The target is an NlpC/P60 domain-containing protein from Bacillales.

Target sequence: MQIFQKSLYIVSISLFGIFIYLSEDNLEANAEEFDFTSKELRLAAKQYLDSPYLYGGTTESGFDCSGFVNRVFLDLGIELPRTSVGLFKEGESISRDELQTGDLVFFNTSGQGVSHVGIYYGGGKFIHSQSVLGVSISNLNDKWYWGTRYIGAKRIADVKLAYNPNGTIIE

Starting minibinder sequence: EALELPVPEGDQKTMEVTLKNGIRLFVQIQKVQTDLGEEYMVTLVNLNRPDIPPEVKLVEPEDGKLKVTNFRRAKEQ

Backbone model:
């Protein structure tokens, strides 16, 4: 029995060594970390649609613009600065062409710098709490209001995007 | 007042609607594929009040129509 066990160990060690090496490469390839998925972001934001606007508000009884952003990201496990100006100082600056679901989008609605913030929803849309309509979706590049007020965007979370078979992002 | 809008056969459809109170709306209906599935986004632009931001509603078809009931009809701002 010991001689048979010795032979099995020699063969097992050789095969085990090869298997471990291949398994480690696969484990390293899967080491990427994300805060949440784009689907999780859209669901977390969409649940508050039609909530009224309320200055200083952070709940579905009423949100201001940054209060809505705070609540959505808090639901996803991320604490952020409370104000739109504070949010504009966070994260990586993102060009319009590189926008992804979950990026913060910033606007000048007051005539004096950053005064409004929303969450890029994908497909040229963003979701936000606005003073007139409360939590609603708007077109980022519309020619009537939001398109001319756009300032820029910030990426503050690592969002796992979904992709079509051809490699394009599912919006 | 409720808007009953057609489901677009293609990716989008536009129209103008005049409400009972005389407000003229430019309406754009977009069918959008997302990771939540197929969504219908209805954009409402008050042509009488360019100072009011466009409104976008997520709507699911009911009986082959898109029904929009909770939108702002602003004559007073």
């Amino acid at each position: 029995m010991q001689i048979f066990q010795k032979s099995l160990y020699i063969v097992s060690i050789s095969l085990f060594g090869i298997f471990i090496y291949l398994s480690e490469d696969n484990l390293e390839a899967n080491a990427e970390e994300f805060d949440f998925t784009s689907k999780e972001l859209r669901l977390a934001a969409k649940q508050y649609l039609d909530s009224p606007y309320l200055y200083g508000g952070t709940t579905e009884s009423g949100f201001d613009c940054s209060g809505f952003v705070n609540r959505v990201f808090l639901d996803l496990g991320i604490e952020l600065p409370r104000t739109s100006v504070g949010l504009f100082k966070e994260g990586e600056s993102i060009s319009r062409d590189e926008l992804q679901t979950g990026d913060l989008v910033f606007f000048n609605t007051s005539g004096q710098g950053v005064s409004h913030v929303g969450i890029y929803y994908g497909g040229g849309k963003f979701i936000h709490s606005q003073s007139v309509l409360g939590v609603s979706i708007s077109n980022l590049n519309d020619k009537w209001y939001w398109g001319t007020r756009y300032i820029g965007a910030k990426r503050i979370a690592d969002v796992k995007l979904a992709y079509n078979p051809n490699g394009t992002i599912i919006e | 007042e409720a808007l009953e809008l057609p489901v677009p056969e293609g990716d989008q459809k536009t129209m103008e609607v005049t409400l009972k109170n005389g407000i003229r709306l430019f309406v754009q209906i977009q069918k959008v594929q997302t990771d939540l599935g197929e969504e219908y986004m209805v954009t409402l632009v008050n042509l009488n009040r360019p100072d009011i931001p466009p409104e976008v509603k997520l709507v699911e078809p009911e009986d082959g129509k898109l029904k929009v009931t909770n939108f702002r009809r602003a004559k007073e701002q």

Nothing here is measured at the bench: all structures and effects on binding are computed predictions.

Step 1. Binder M41 sits in strand 4, and its partners are unknown because the starting design cannot be placed reliably on the target. Does M41->F cost us anything in predicted binding?

Result: No, it brings a large predicted gain, and this variant becomes the running best. The binder now has a defined position, with F41 against target Y121, K125 and I137. A rigid aromatic ring probably fills this patch of strand surface better than a flexible methionine.

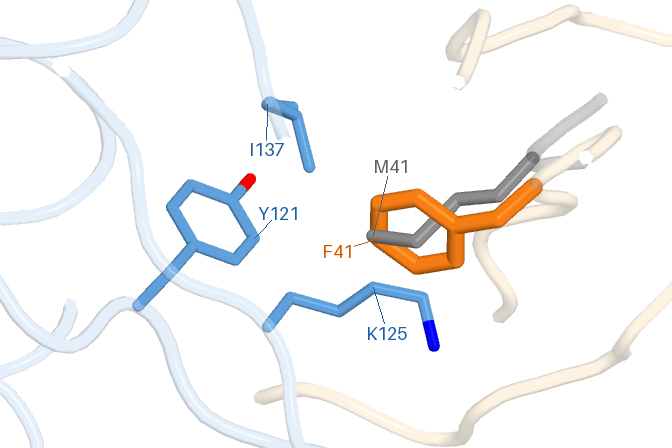
M41->F beside target Y121, K125 and I137, with the old side chain gray, the new one orange and target residues blue. The close-ups each come from a single predicted structure, whose polar contacts are dashed; the text counts only contacts that most of the models share.

Step 2. Binder L36, in a loop, rests against the target helix at K39, R42, L43 and K46. If we introduce L36->Y, should we expect the binder to improve?

Result: No, expect a decline, so L36 stays. Y36 gains a hydrogen bond to target Y121 and still touches K39 and R42, but it leaves L43 and K46. Nearby binder T34, D35 and E39 also lose packing. The ring seems to fit the helix poorly and unsettle the loop.

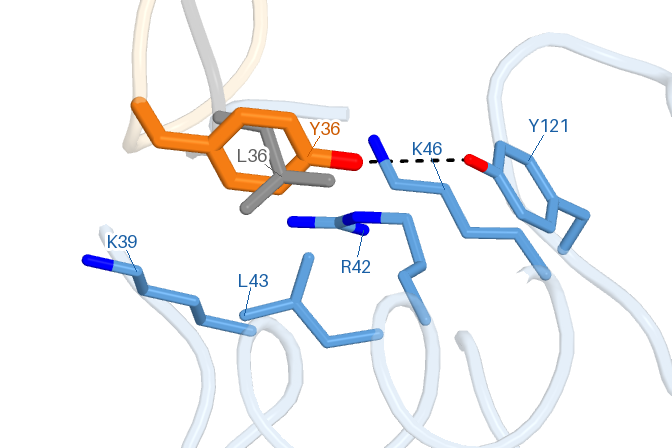
L36->Y with target K39, R42, L43, K46 and Y121.

Step 3. In the same loop, binder D35 forms a salt bridge with target R42, hydrogen-bonds to S38 and the K39 backbone, and touches A162. Binder L36 lies along the helix. Is the D35->E + L36->V variant predicted to be a stronger or weaker binder than the running best?

Result: Weaker in the model, and neither replacement is kept. E35 preserves the aspartate's interactions and adds target I170, but V36 reaches only K39, and binder E39 loses its hold on target Y121. Reduced coverage of the helix is a plausible cause, though the two effects cannot be separated.

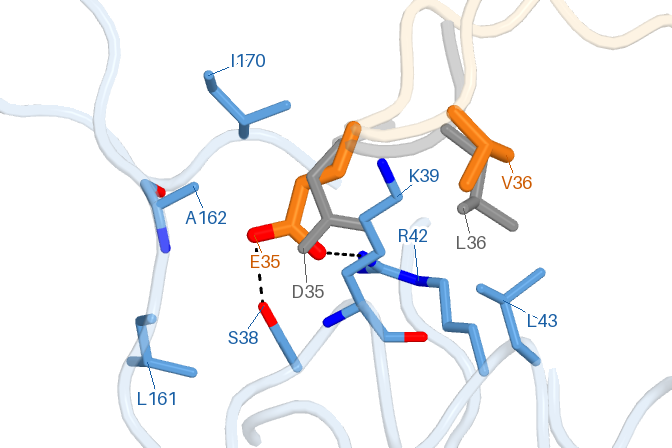
D35->E + L36->V with target S38, K39, R42, L43, A162 and I170.

Step 4. Binder Q30, in strand 3, hydrogen-bonds to target K125, while binder V45, in strand 4, touches target W144. Statement: Q30->D + V45->M would impair predicted recognition of the target. True?

Result: Not true; recognition is predicted to improve, and both replacements join F41 in the running best. D30 lies against target K125 and forms a salt bridge with it, while M45 meets W144 as valine does. The new charge pair is the likelier explanation, but this step alone cannot assign the credit.

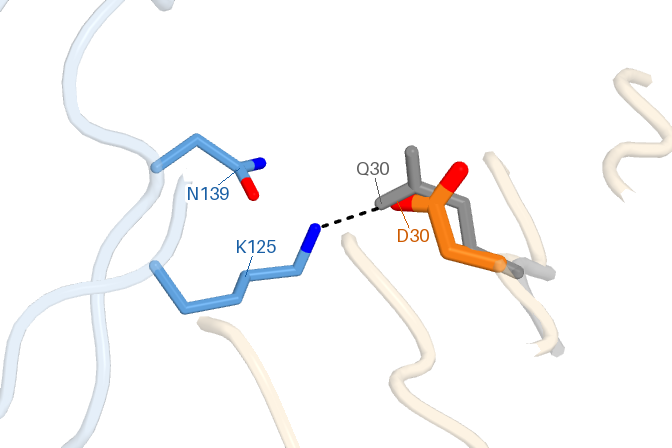
Q30->D with target K125 and N139.

Step 5. Binder L36 spans target K39, R42, L43 and K46, and binder M45 leans on target W144. If L36->G + M45->W went into the binder, would the modelled complex be more or less stable?

Result: Less stable, by prediction, so the running best stands. G36 only grazes target K39, and W45 finds no partner beyond W144. Binder P54 also parts from target D142, and binder L58 from target K46. Glycine probably leaves the helix uncovered and loosens the loop, although the bulky tryptophan may contribute.

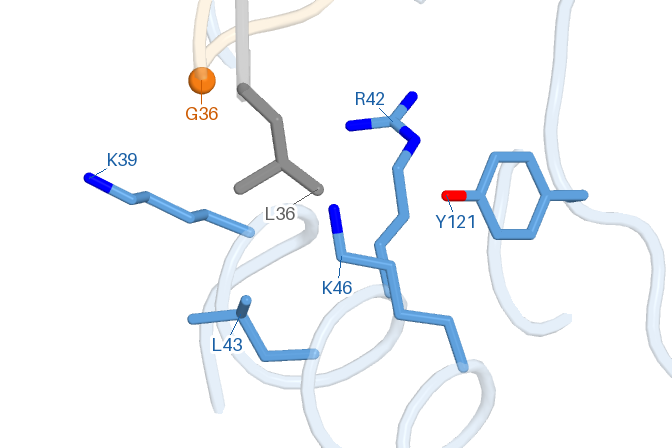
L36->G with target K39, R42, L43, K46 and Y121.

Step 6. Binder E55, in strand 5, lies against target L133. Does E55->G cost us anything in predicted binding?

Result: Yes, predicted binding falls, and E55 is retained. G55 hardly reaches L133, and the contacts of binder P54 with target D142 and binder L58 with target I137 disappear. The glutamate's methylene groups probably supply useful packing, and glycine may also make the strand too flexible.

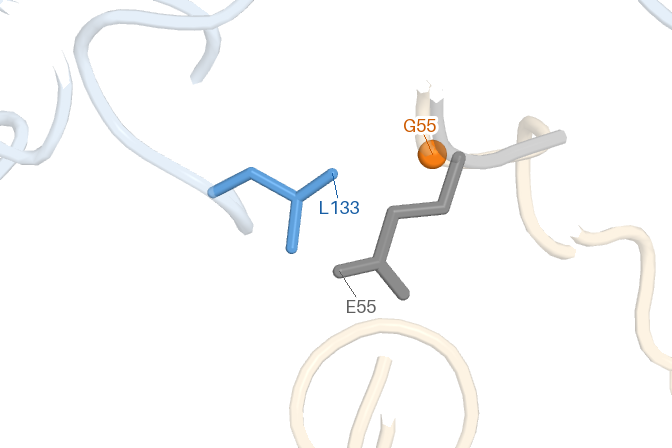
E55->G with target L133.

Step 7. Binder F26, in strand 3, touches target W144, and binder V56, in strand 5, touches target I137 and S138. If we introduce F26->Y + V56->I, should we expect the binder to improve?

Result: No, expect no meaningful change; the pair is not carried forward. Both new side chains keep the same partners. Elsewhere, binder R72 gains a hydrogen bond to the backbone of target V132, while binder L58 leaves target I137. These conservative replacements appear to preserve the aromatic and branched hydrophobic packing.

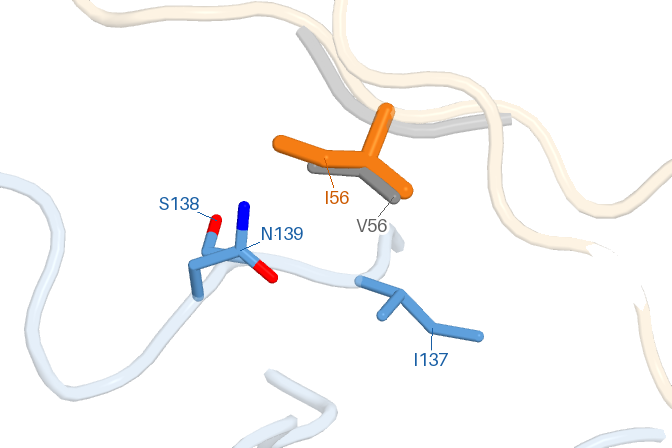
V56->I with target I137, S138 and N139.

Step 8. Binder F41 sits on target Y121, K125 and I137, and binder V56 meets I137 and S138. Is the F41->Y + V56->K variant predicted to be a stronger or weaker binder than the running best?

Result: Far weaker in the prediction, and it is set aside. The model finds no dependable placement for it, so there are no new contacts to read. A hydroxyl and a positive charge arrive together near hydrophobic I137, where burying polar groups is probably costly. Either replacement, or both, could be responsible.

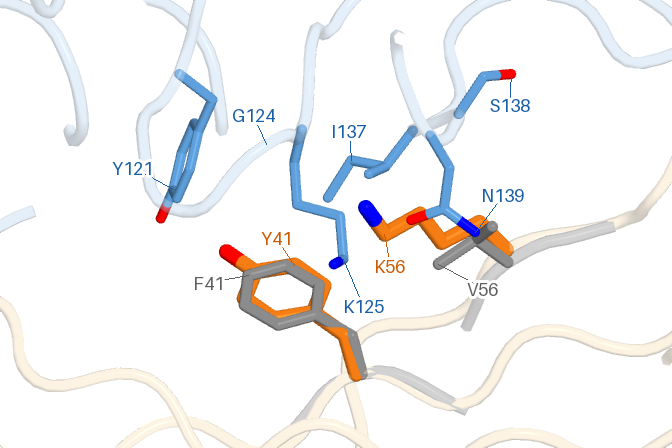
F41->Y + V56->K, overlaid on the earlier design's pose, with target Y121, K125, I137 and S138.

Step 9. Binder M45 contacts target W144, and binder P53, in a loop, contacts target Y145. Statement: M45->V + P53->E would impair predicted recognition of the target. True?

Result: Not true; computed recognition stays steady, and the running best keeps M45 and P53. V45 still meets W144, and E53 still meets Y145. Each replacement may be harmless, or their effects may cancel.

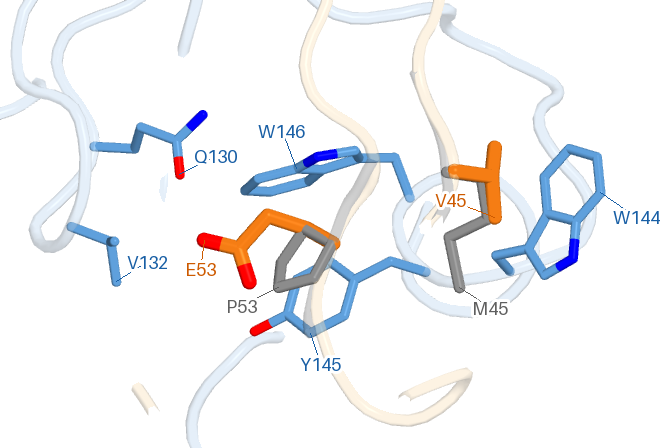
M45->V + P53->E with target Q130, V132, W144, Y145 and W146.

Step 10. In strand 4, binder F41 covers target Y121, K125 and I137, and binder M45 touches target W144. If F41->I + M45->Y went into the binder, would the modelled complex be more or less stable?

Result: Less stable, as computed, and neither replacement is adopted. I41 keeps target K125 and I137 but loses Y121. Y45 stays on W144 and adds hydrogen bonds to target N139 and D142. Binder P53 and P54 gain packing, while T34, D35 and L36 lose some. Losing the ring at 41 may outweigh the new hydrogen bonds, but Y45 could also be shifting the binder.

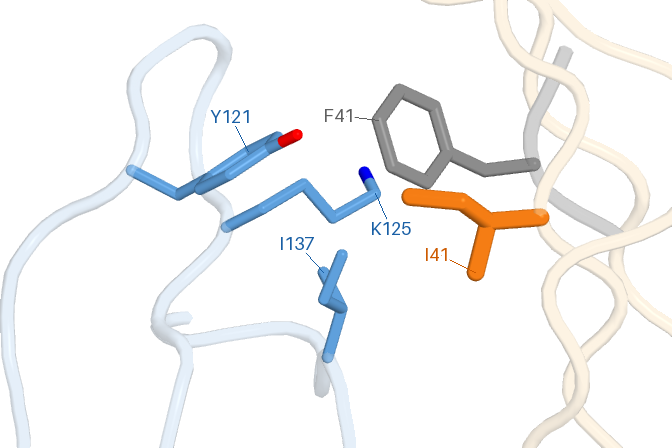
F41->I with target Y121, K125 and I137.

Step 11. Binder P54, a loop residue, rests on target D142 and W144. Does P54->A cost us anything in predicted binding?

Result: No cost; predicted binding holds, and the running best is unchanged. A54 only brushes those two residues, while binder R73 picks up contacts with target V132 and L133. Either the proline's packing matters little, or the contacts gained elsewhere make up for it.

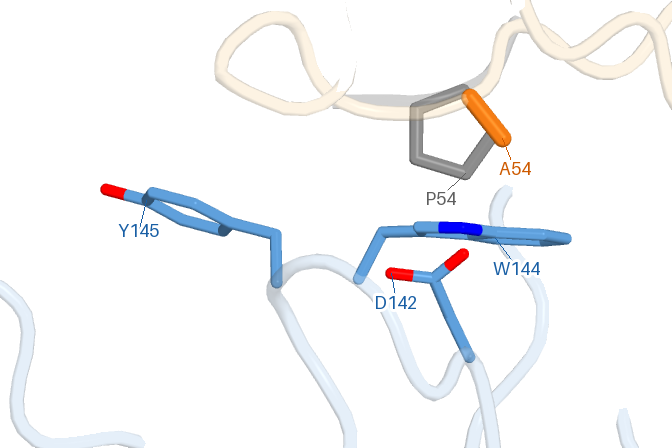
P54->A with target D142, W144 and Y145.

Step 12. Binder D35 pairs with target R42 and hydrogen-bonds to S38 and the K39 backbone, and binder E55 touches target L133. If we introduce D35->M + E55->S, should we expect the binder to improve?

Result: No, expect a large decline, so D35 and E55 remain. M35 touches target K39, A162 and I170 but makes none of the polar bonds, and S55 scarcely meets L133. Binder L36 slips from target R42 and K46, and binder E39 trades its hydrogen bond to Y121 for a salt bridge with R42. The aspartate probably anchors the loop, though shortening residue 55 may add to the damage, as step 6 suggests.

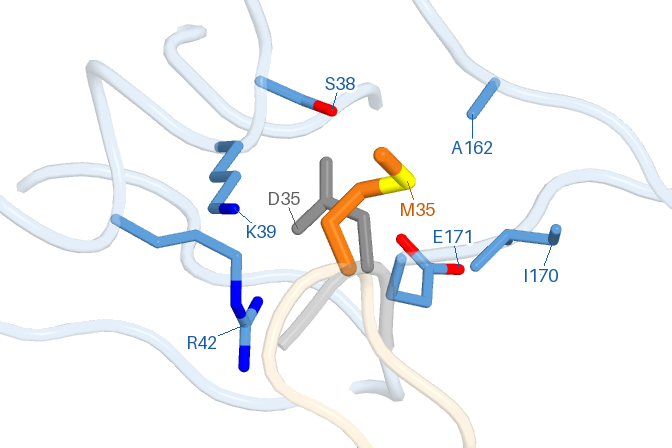
D35->M with target S38, K39, R42, A162, I170 and E171.

Step 13. Binder D30 forms a salt bridge with target K125. Is the D30->Y variant predicted to be a stronger or weaker binder than the running best?

Result: Far weaker, the model predicts, and D30 stays. Y30 makes no lasting contact with the target. K125 seems to need a polar partner here: glutamine offers a hydrogen bond and aspartate an opposite charge, whereas the large, neutral tyrosine fails to engage it.

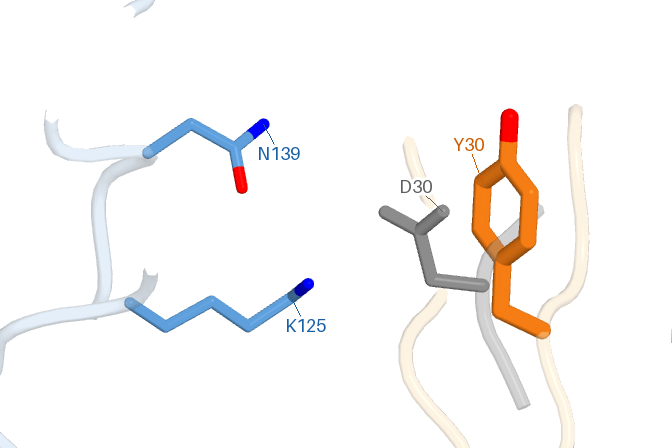
D30->Y with target K125 and N139.

Step 14. Binder M45 lies against target W144. Statement: M45->V on its own would impair predicted recognition of the target. True?

Result: Not true; recognition is expected to improve, and this variant becomes the running best. V45 keeps W144, which binder L47 now touches too. Binder R72 hydrogen-bonds to the backbone of target V132, and binder R73 settles against that residue. Compact, strand-favoring valine may let its neighbors approach more closely. Because this restores the starting residue, the gain in step 4 can be traced to Q30->D. It also suggests that P53->E offsets the valine's benefit in step 9.

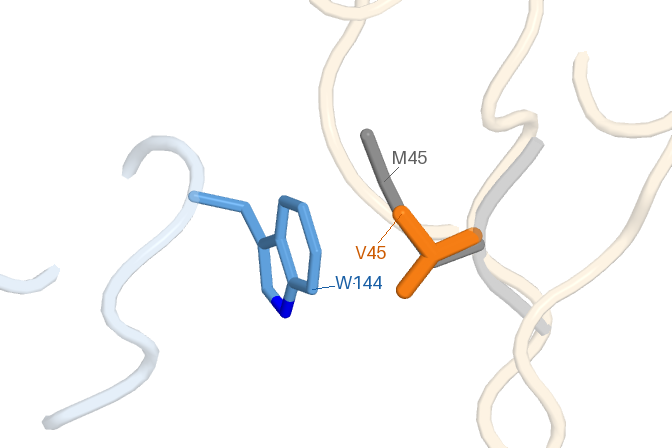
M45->V with target W144.

Step 15. Binder L58, in strand 5, touches target K46. If L58->H went into the binder, would the modelled complex be more or less stable?

Result: About equally stable in the prediction, so L58 is kept. H58 maintains the K46 contact and adds target I137 without clear benefit. This position appears to accept a polar ring about as readily as leucine.

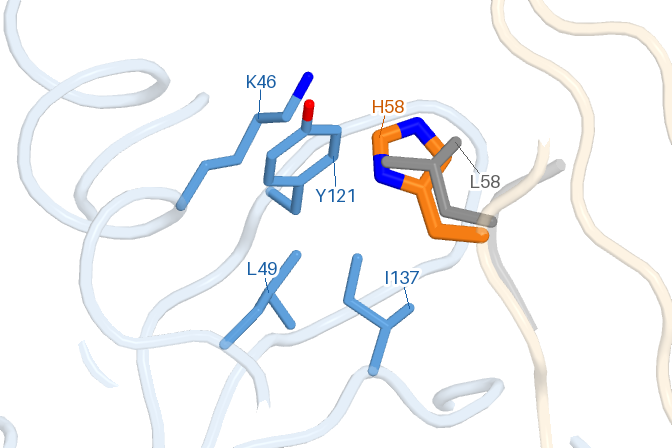
L58->H with target K46, L49, Y121 and I137.

The best design overall is the variant from step 14, which differs from the start by Q30->D + M41->F and ranks far above it in the predictions.

Final sequence: EALELPVPEGDQKTMEVTLKNGIRLFVQIDKVQTDLGEEYFVTLVNLNRPDIPPEVKLVEPEDGKLKVTNFRRAKEQ

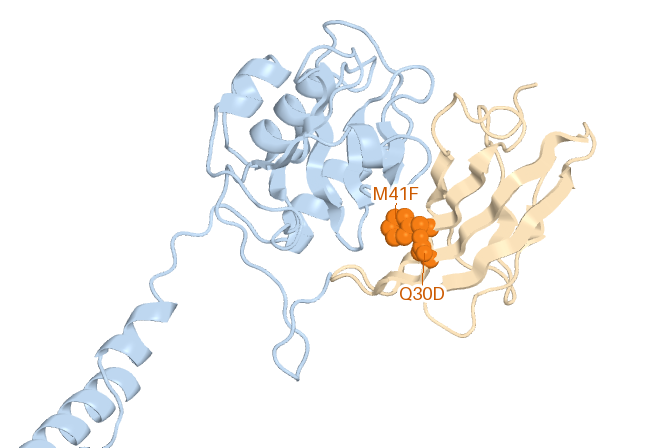
The whole final complex, with the target pale blue, the binder pale orange and the side chains that differ from the start as orange spheres.

The predictions favor a binder with phenylalanine at 41, covering target Y121, K125 and I137, and aspartate at 30, pairing with K125. Along the target helix, they favor leucine at binder position 36, reaching from K39 to K46, and probably an acidic residue at 35 to hold S38 and R42. Against target W144, a compact valine at binder position 45 does better than methionine, and position 55 seems to need a side chain long enough to reach target L133. Binder positions 54 and 58 are more forgiving, as are 26 and 56 when changed conservatively together.

The predictions argue against tyrosine at binder position 30 or 36 and glycine at 55. With less certainty, because the evidence comes from paired replacements, they also argue against shrinking residue 36, removing the charge at 35, putting a large ring at 45 or glutamate at 53, giving up the ring at 41, and adding polar groups at 41 and 56 beside target I137.